# Edits to a nanobody against an S23 ribosomal protein

A lone histidine was the only aromatic residue in a helical site rich in glutamate, arginine and leucine. The site belonged to the target, an S23 ribosomal protein from Bacteroidota, and the binder was a nanobody (VHH). All structures and binding outcomes here were computed, not measured.

Target sequence: MTHNFKELKIWQLGLEIARLSYKVTRTFPDEEKYVLTSQIRRAAISIPSNIAEGSGRSTDSQFCHFLDISLGSSCELETQMILAFEFNYFDKTHFETFNELIGEFRRRTRSFKSKLQNQTR

Starting nanobody: QVQLVETGGGLVQAGGSLRLSCAASGNIYRVLRRGWYRQAPGKQRELVAAIISTGSTSYADSVQGRFTISRDNAKNAVYLQMNSLTPEDTAVYFCNALAAYSPGSPDLDDYWGQGTQVTVSS

Structure prediction before any mutation:
């Protein structure tokens, strides 16, 4: 087996970010249901989904491409969460938790990607 | 119904040390984050230290290098070692967790302790 994505720490962390994002958005105003709420949930799901998809690809180079997409989704999600926080849709404790998770996610994903690139040359 | 309980607070002279402990009265699951917060009279509650599921830690600038957060996952406990205390550290200290209350729950819950007083005399 090339990669078991369920054992990857970056995938597990991506799921944690998604769970937090779903928790946070449950209390958003109803007018955001098809705008900010849906956009945040879409971006949050994309993070672990792209890791899983990349792990199923034929090469480590293809995997790195999907890791880049996941990193990009993390930036999109962060933008949306900053806006939601500025609108007072959720509390500071959850925003602090999100920022800590996103930071750790990016650090680990870049490190993992670097290891894959060293193996593929 | 899970409750967090802080212990280890008290009165200490400037330059001294205290170790705070926070235990849960029941099981919490899939712990995403443990944190220590403090609230001085007339001020808003502020983050002091946090440790996330990966073990990565973060600290407020005012306590960096003096305080250390640690955890014992087997005991569902989190600790705060506070060294080189100053009167500005005087506050009620609260522990916090973001976790599930059952292994099957898809949701995360916030848990807060009642707080423990730390008073640093000059």
């Amino acid at each position: 087996m090339t990669h078991n994505f369920k054992e990857l720490k970056i995938w597990q962390l991506g799921l944690e970010i998604a769970r937090l994002s779903y928790k946070v958005t449950r209390t958003f105003p109803d007018e955001e249901k098809y705008v900010l709420t849906s956009q945040i949930r879409r971006a949050a799901i994309s993070i672990p989904s792209n890791i899983a998809e990349g792990s199923g690809r034929s090469t480590d180079s293809q995997f790195c491409h999907f890791l880049d997409i996941s990193l990009g989704s993390s930036c999109e999600l962060e933008t949306q969460m900053i806006l939601a926080f500025e609108f007072n849709y959720f509390d500071k404790t959850h925003f602090e938790t999100f920022n800590e998770l996103i930071g750790e996610f990016r650090r680990r994903t870049r490190s993992f990607k670097s290891k894959l690139q060293n193996q593929t040359r | 119904q899970v409750q967090l309980v802080e212990t280890g607070g008290g009165l200490v002279q400037a330059g001294g040390s205290l170790r705070l402990s926070c235990a849960a009265s029941g099981n919490i699951y899939r712990v995403l984050r443990r944190g220590w917060y403090r609230q001085a009279p007339g001020k808003q509650r502020e983050l002091v230290a946090a440790i996330i599921s990966t073990g990565s830690t973060s600290y407020a600038d005012s306590v960096q290098g003096r305080f250390t957060i640690s955890r014992d996952n087997a005991k569902n406990a989190v600790y705060l070692q506070m060294n080189s205390l100053t009167p500005e550290d005087t506050a009620v200290y609260f522990c916090n967790a973001l976790a599930a209350y059952s292994p099957g729950s898809p949701d995360l819950d916030d848990y807060w302790g009642q707080g423990t007083q730390v008073t640093v005399s000059s």

Numbering is sequential along each chain and follows no antibody scheme. Each variant was made from the incumbent, the best design up to that point.

## 1. R33Y+T54E

In CDR1, R33 formed salt bridges with target E96 and E100 and hydrogen-bonded to T97. In CDR2, T54 lay against target L13, E104 and R108, hydrogen-bonding to E104. Under R33Y+T54E, predicted affinity went down.

Y33 still rested on target T97 and E100 but made no polar bonds, while E54 engaged only target R108. Binder R30 paired with target E16, which lost its bond to binder S53. Removing a positive charge and adding a negative one probably suited this acidic surface poorly, although the effects were not separated.

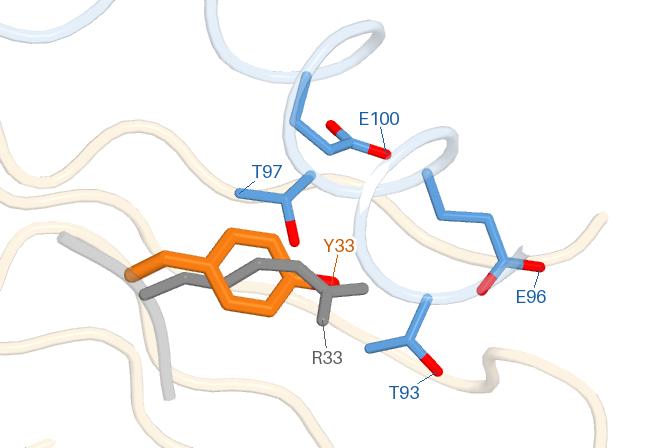
R33Y near target T93, E96, T97 and E100, with the old side chain gray, the new one orange and target residues blue. Here and below, any dashes link polar atoms that lie close in one sampled model; only those that persist from model to model count as bonds in the text.

## 2. L32Y+L108W

L32 in CDR1 touched target E16 and L101, while L108 in CDR3 lay across target R19, L20 and K23, with a backbone hydrogen bond to K23. For this variant, the modelled strength of binding shrank sharply.

No reliable binding arrangement emerged. One or both aromatic side chains may have been too bulky for the space a leucine had filled.

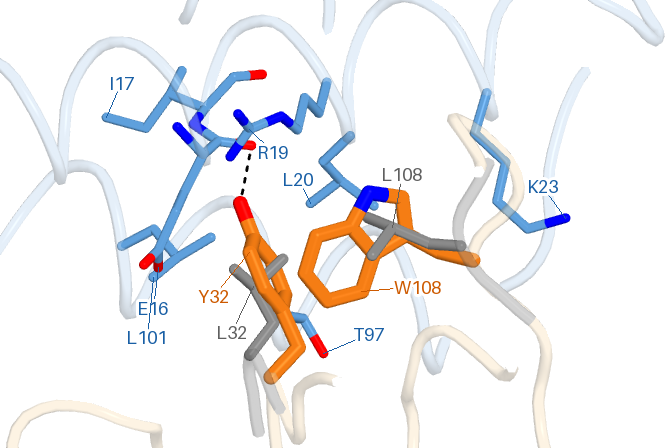
L32Y+L108W near target E16, R19, L20, K23 and L101.

## 3. L32H+R33M

These CDR1 neighbours reached different patches: L32 met target E16 and L101, and R33 met target E96, T97 and E100. The binder was modified through L32H+R33M, and its expected affinity fell steeply.

Its placement became uncertain. Loss of the leucine's nonpolar contact, the arginine's charge or both could have been responsible.

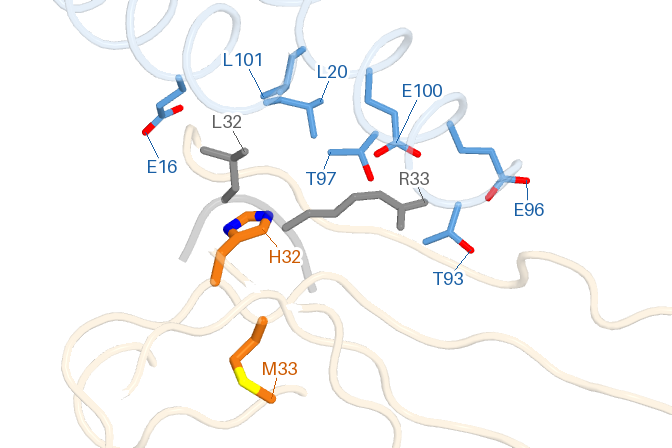
L32H+R33M laid onto the earlier design's pose, near target E16, E96, T97, E100 and L101.

## 4. D110S

D110 in CDR3 formed a salt bridge with target K23 and a hydrogen bond with H94. In the D110S variant, predicted recognition of the target was essentially intact, and the incumbent stayed.

S110 only grazed target T93, and some packing elsewhere was lost. Binder D109 took over the bridge to target K23, which may have compensated.

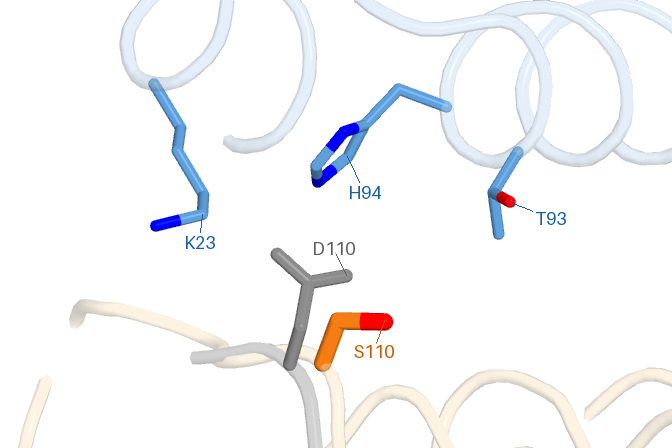
D110S near target K23, T93 and H94.

## 5. R33F+S58T

Binder R33 paired with target E96 and E100, and S58 in CDR2 hydrogen-bonded to the same E100. The computed consequence of R33F+S58T for complex formation was a large loss.

The new contacts could not be assigned with confidence. Phenylalanine cannot form salt bridges, making R33F the likelier cause, though this pair alone did not establish that.

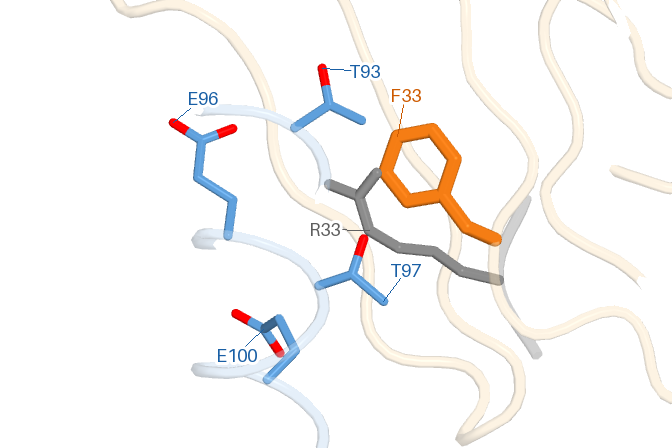
R33F near target T93, E96, T97 and E100.

## 6. D109Y

D109 in CDR3 made only glancing contact with target K23. Under D109Y, predicted affinity went up, and this variant became the incumbent.

Y109 had no persistent partner on the target, and binder L98 lost its contact with target T97. The contacts did not explain the gain.

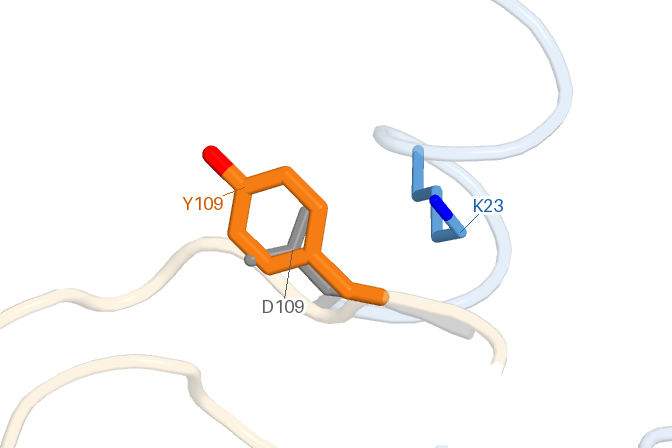
D109Y near target K23.

## 7. T54I

Binder T54 sat among target L13, E104 and R108 and hydrogen-bonded to E104. For the T54I variant, the expected strength of binding shrank.

I54 kept the same neighbours but lacked the hydrogen bond. Both side chains are beta-branched, so the difference probably reflected the value of a hydroxyl beside the target's carboxylate.

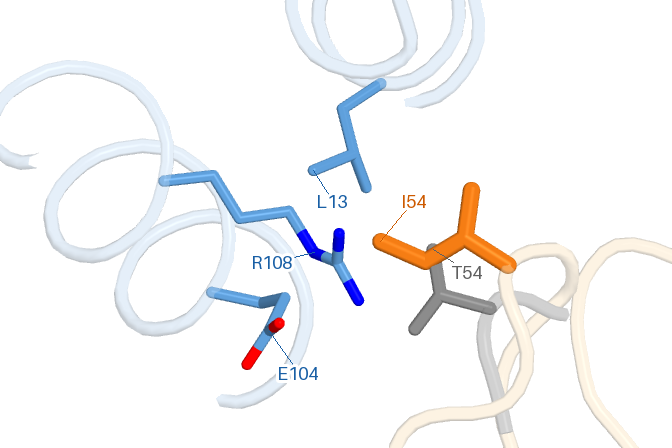
T54I near target L13, E104 and R108.

## 8. R33Q

In the incumbent, R33 hydrogen-bonded to target T97 and formed a salt bridge with E100. With the binder modified through R33Q, its computed affinity fell sharply.

Q33 retained the bond to target T97 but lost contact with E100. Hydrogen bonds from binder Y37 to target E96 and binder S56 to target E104 also disappeared, despite added packing elsewhere. This single edit suggested that a neutral polar group could not replace arginine's charge and reach.

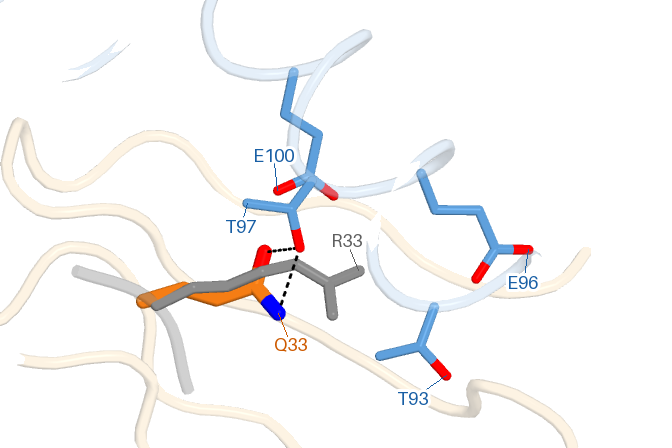
R33Q near target T93, E96, T97 and E100.

## 9. S58T+P106L

Binder S58 now only brushed target E100, and P106 in CDR3 had no stable target contact. In the S58T+P106L variant, modelled recognition was better, and both edits joined D109Y in the incumbent.

T58 settled against target E100 and binder Y37 gained contact with target T93, while L106 found no steady partner. Threonine's extra methyl group may have improved the fit, but neither edit could be credited alone.

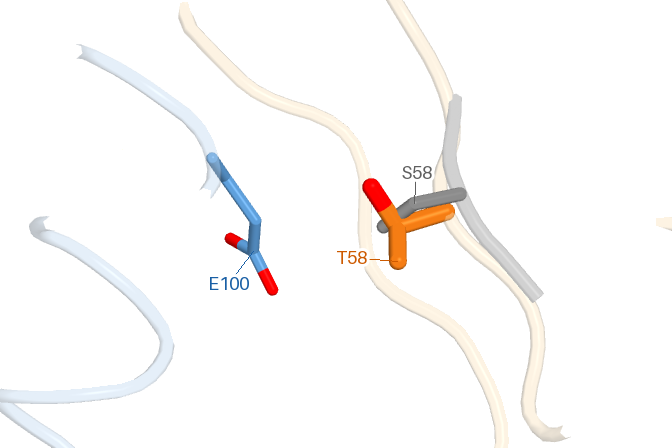
S58T near target E100.

## 10. R30H

R30 in CDR1 had no lasting target contact, although it had lain near target R19 in the starting design. The predicted consequence of R30H for complex formation was a gain, and the edit was carried forward.

H30 touched target R19 only lightly. Because histidine is mostly neutral, relief of repulsion between like charges was a plausible explanation.

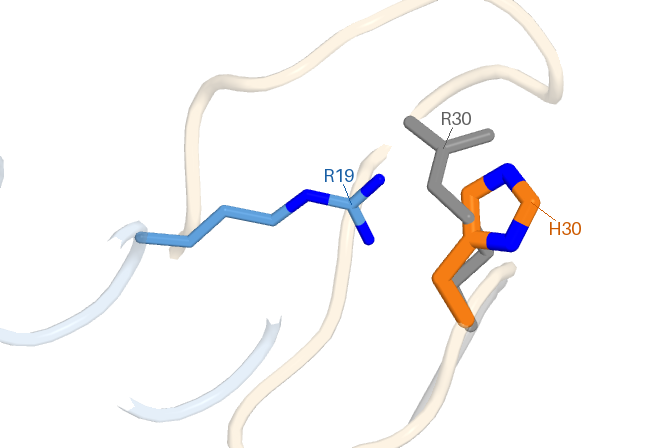
R30H near target R19.

## 11. A100I

A100 in CDR3 did not consistently touch the target. Under A100I, predicted affinity held roughly steady, and the edit was not kept.

I100 just reached target R19. Binder L108 gained packing against target L20, while binder R33 lost packing against target E100, changes that may have offset each other.

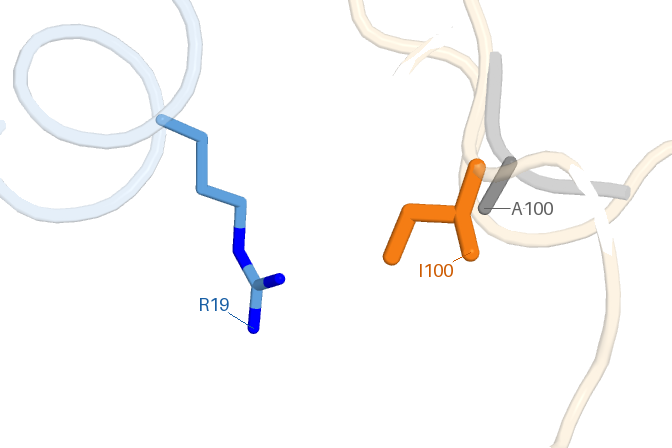
A100I near target R19.

## 12. S102R

S102, also in CDR3, had no regular partner on the target. For the S102R variant, the computed strength of binding persisted, and the incumbent was retained.

R102 likewise made no sustained contact, so its charge was probably too distant to matter.

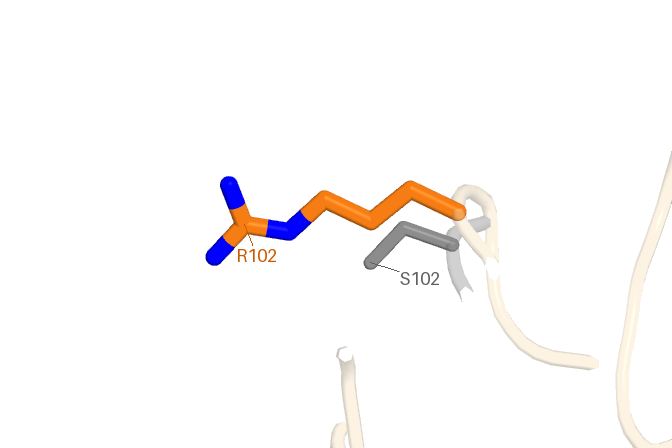
S102R, with no target residue close enough to be drawn.

## 13. I52K

I52 in CDR2 nestled against target E100, L101 and E104. The binder was modified through I52K, and its expected affinity fell greatly.

The complex could not be modelled reliably. Despite the nearby glutamates, this position probably needed a compact nonpolar side chain to cover target L101.

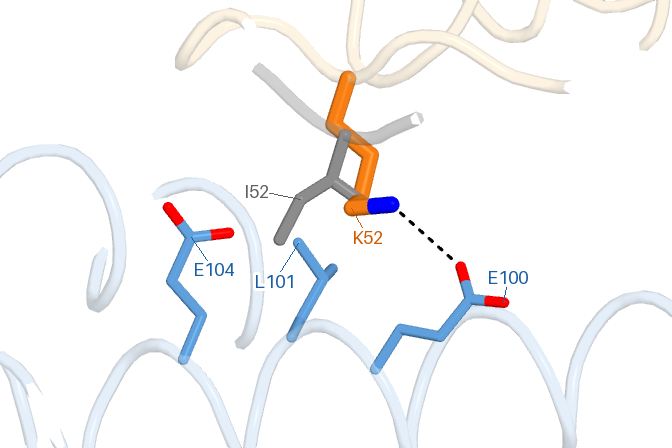
I52K near target E100, L101 and E104.

## 14. L32S

Binder L32 rested against target E16. In the L32S variant, predicted recognition was much poorer.

S32 formed a hydrogen bond to target E16. That bond apparently could not make up for the lost nonpolar bulk of leucine.

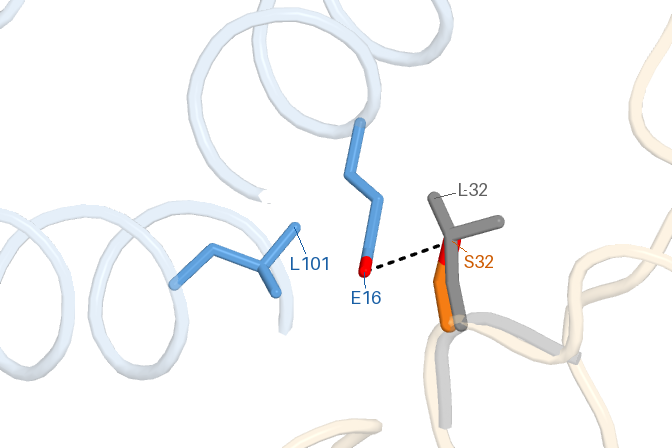
L32S near target E16 and L101.

## 15. S53H

S53 in CDR2 hydrogen-bonded to target E16. The modelled consequence of S53H for complex formation was a large loss.

H53 lacked that bond and only skimmed target L13, E16 and L101. Binder L32 regained contact with target L101, but binder S56 and L98 lost packing against target E104 and K23, respectively. The ring probably fitted poorly where a small hydroxyl had served.

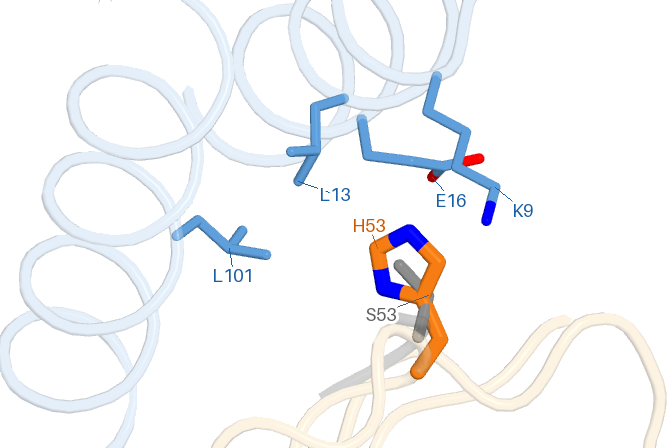
S53H near target K9, L13, E16 and L101.

## The resulting design

The best design carried R30H+S58T+P106L+D109Y. It was predicted to bind far better than the starting nanobody, with a confidently modelled interface in which binder L106 now lay against target R19.

Final nanobody: QVQLVETGGGLVQAGGSLRLSCAASGNIYHVLRRGWYRQAPGKQRELVAAIISTGSTTYADSVQGRFTISRDNAKNAVYLQMNSLTPEDTAVYFCNALAAYSPGSLDLYDYWGQGTQVTVSS

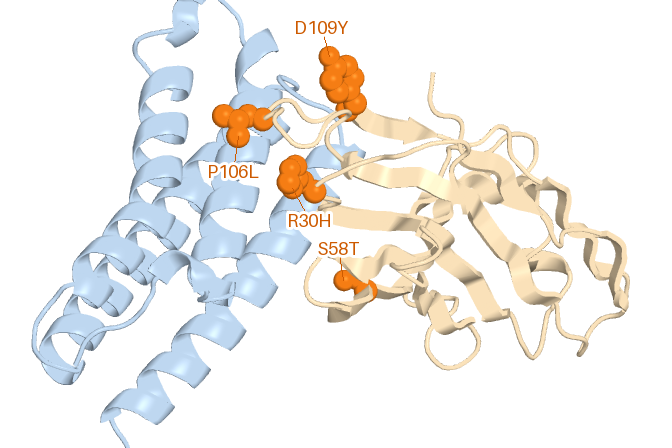
The final complex, with the target pale blue, the binder pale orange and side chains that differ from the start as orange spheres.

## What the target wants from a binder

The predictions favored a preserved core in binder CDR1 and CDR2: arginine at 33 facing target T97 and E100, aliphatic side chains at 32 and 52 near target E16 and L101, and small hydroxyl residues at 53 and 54 bonding to target E16 and E104. In CDR3, L108 covered target R19 and K23, while binder D107 and D110 paired with target R26 and K23. Serine was tolerated at binder position 110 while D109 was present.

Predicted gains came from the binder's margins, with histidine at 30, tyrosine at 109, and threonine at 58 together with leucine at 106. The predictions argued against neutralizing binder position 33, charging 52, shrinking 32 to serine, enlarging 53 to histidine, removing the hydroxyl at 54, or placing large aromatics at 32 and 108 together.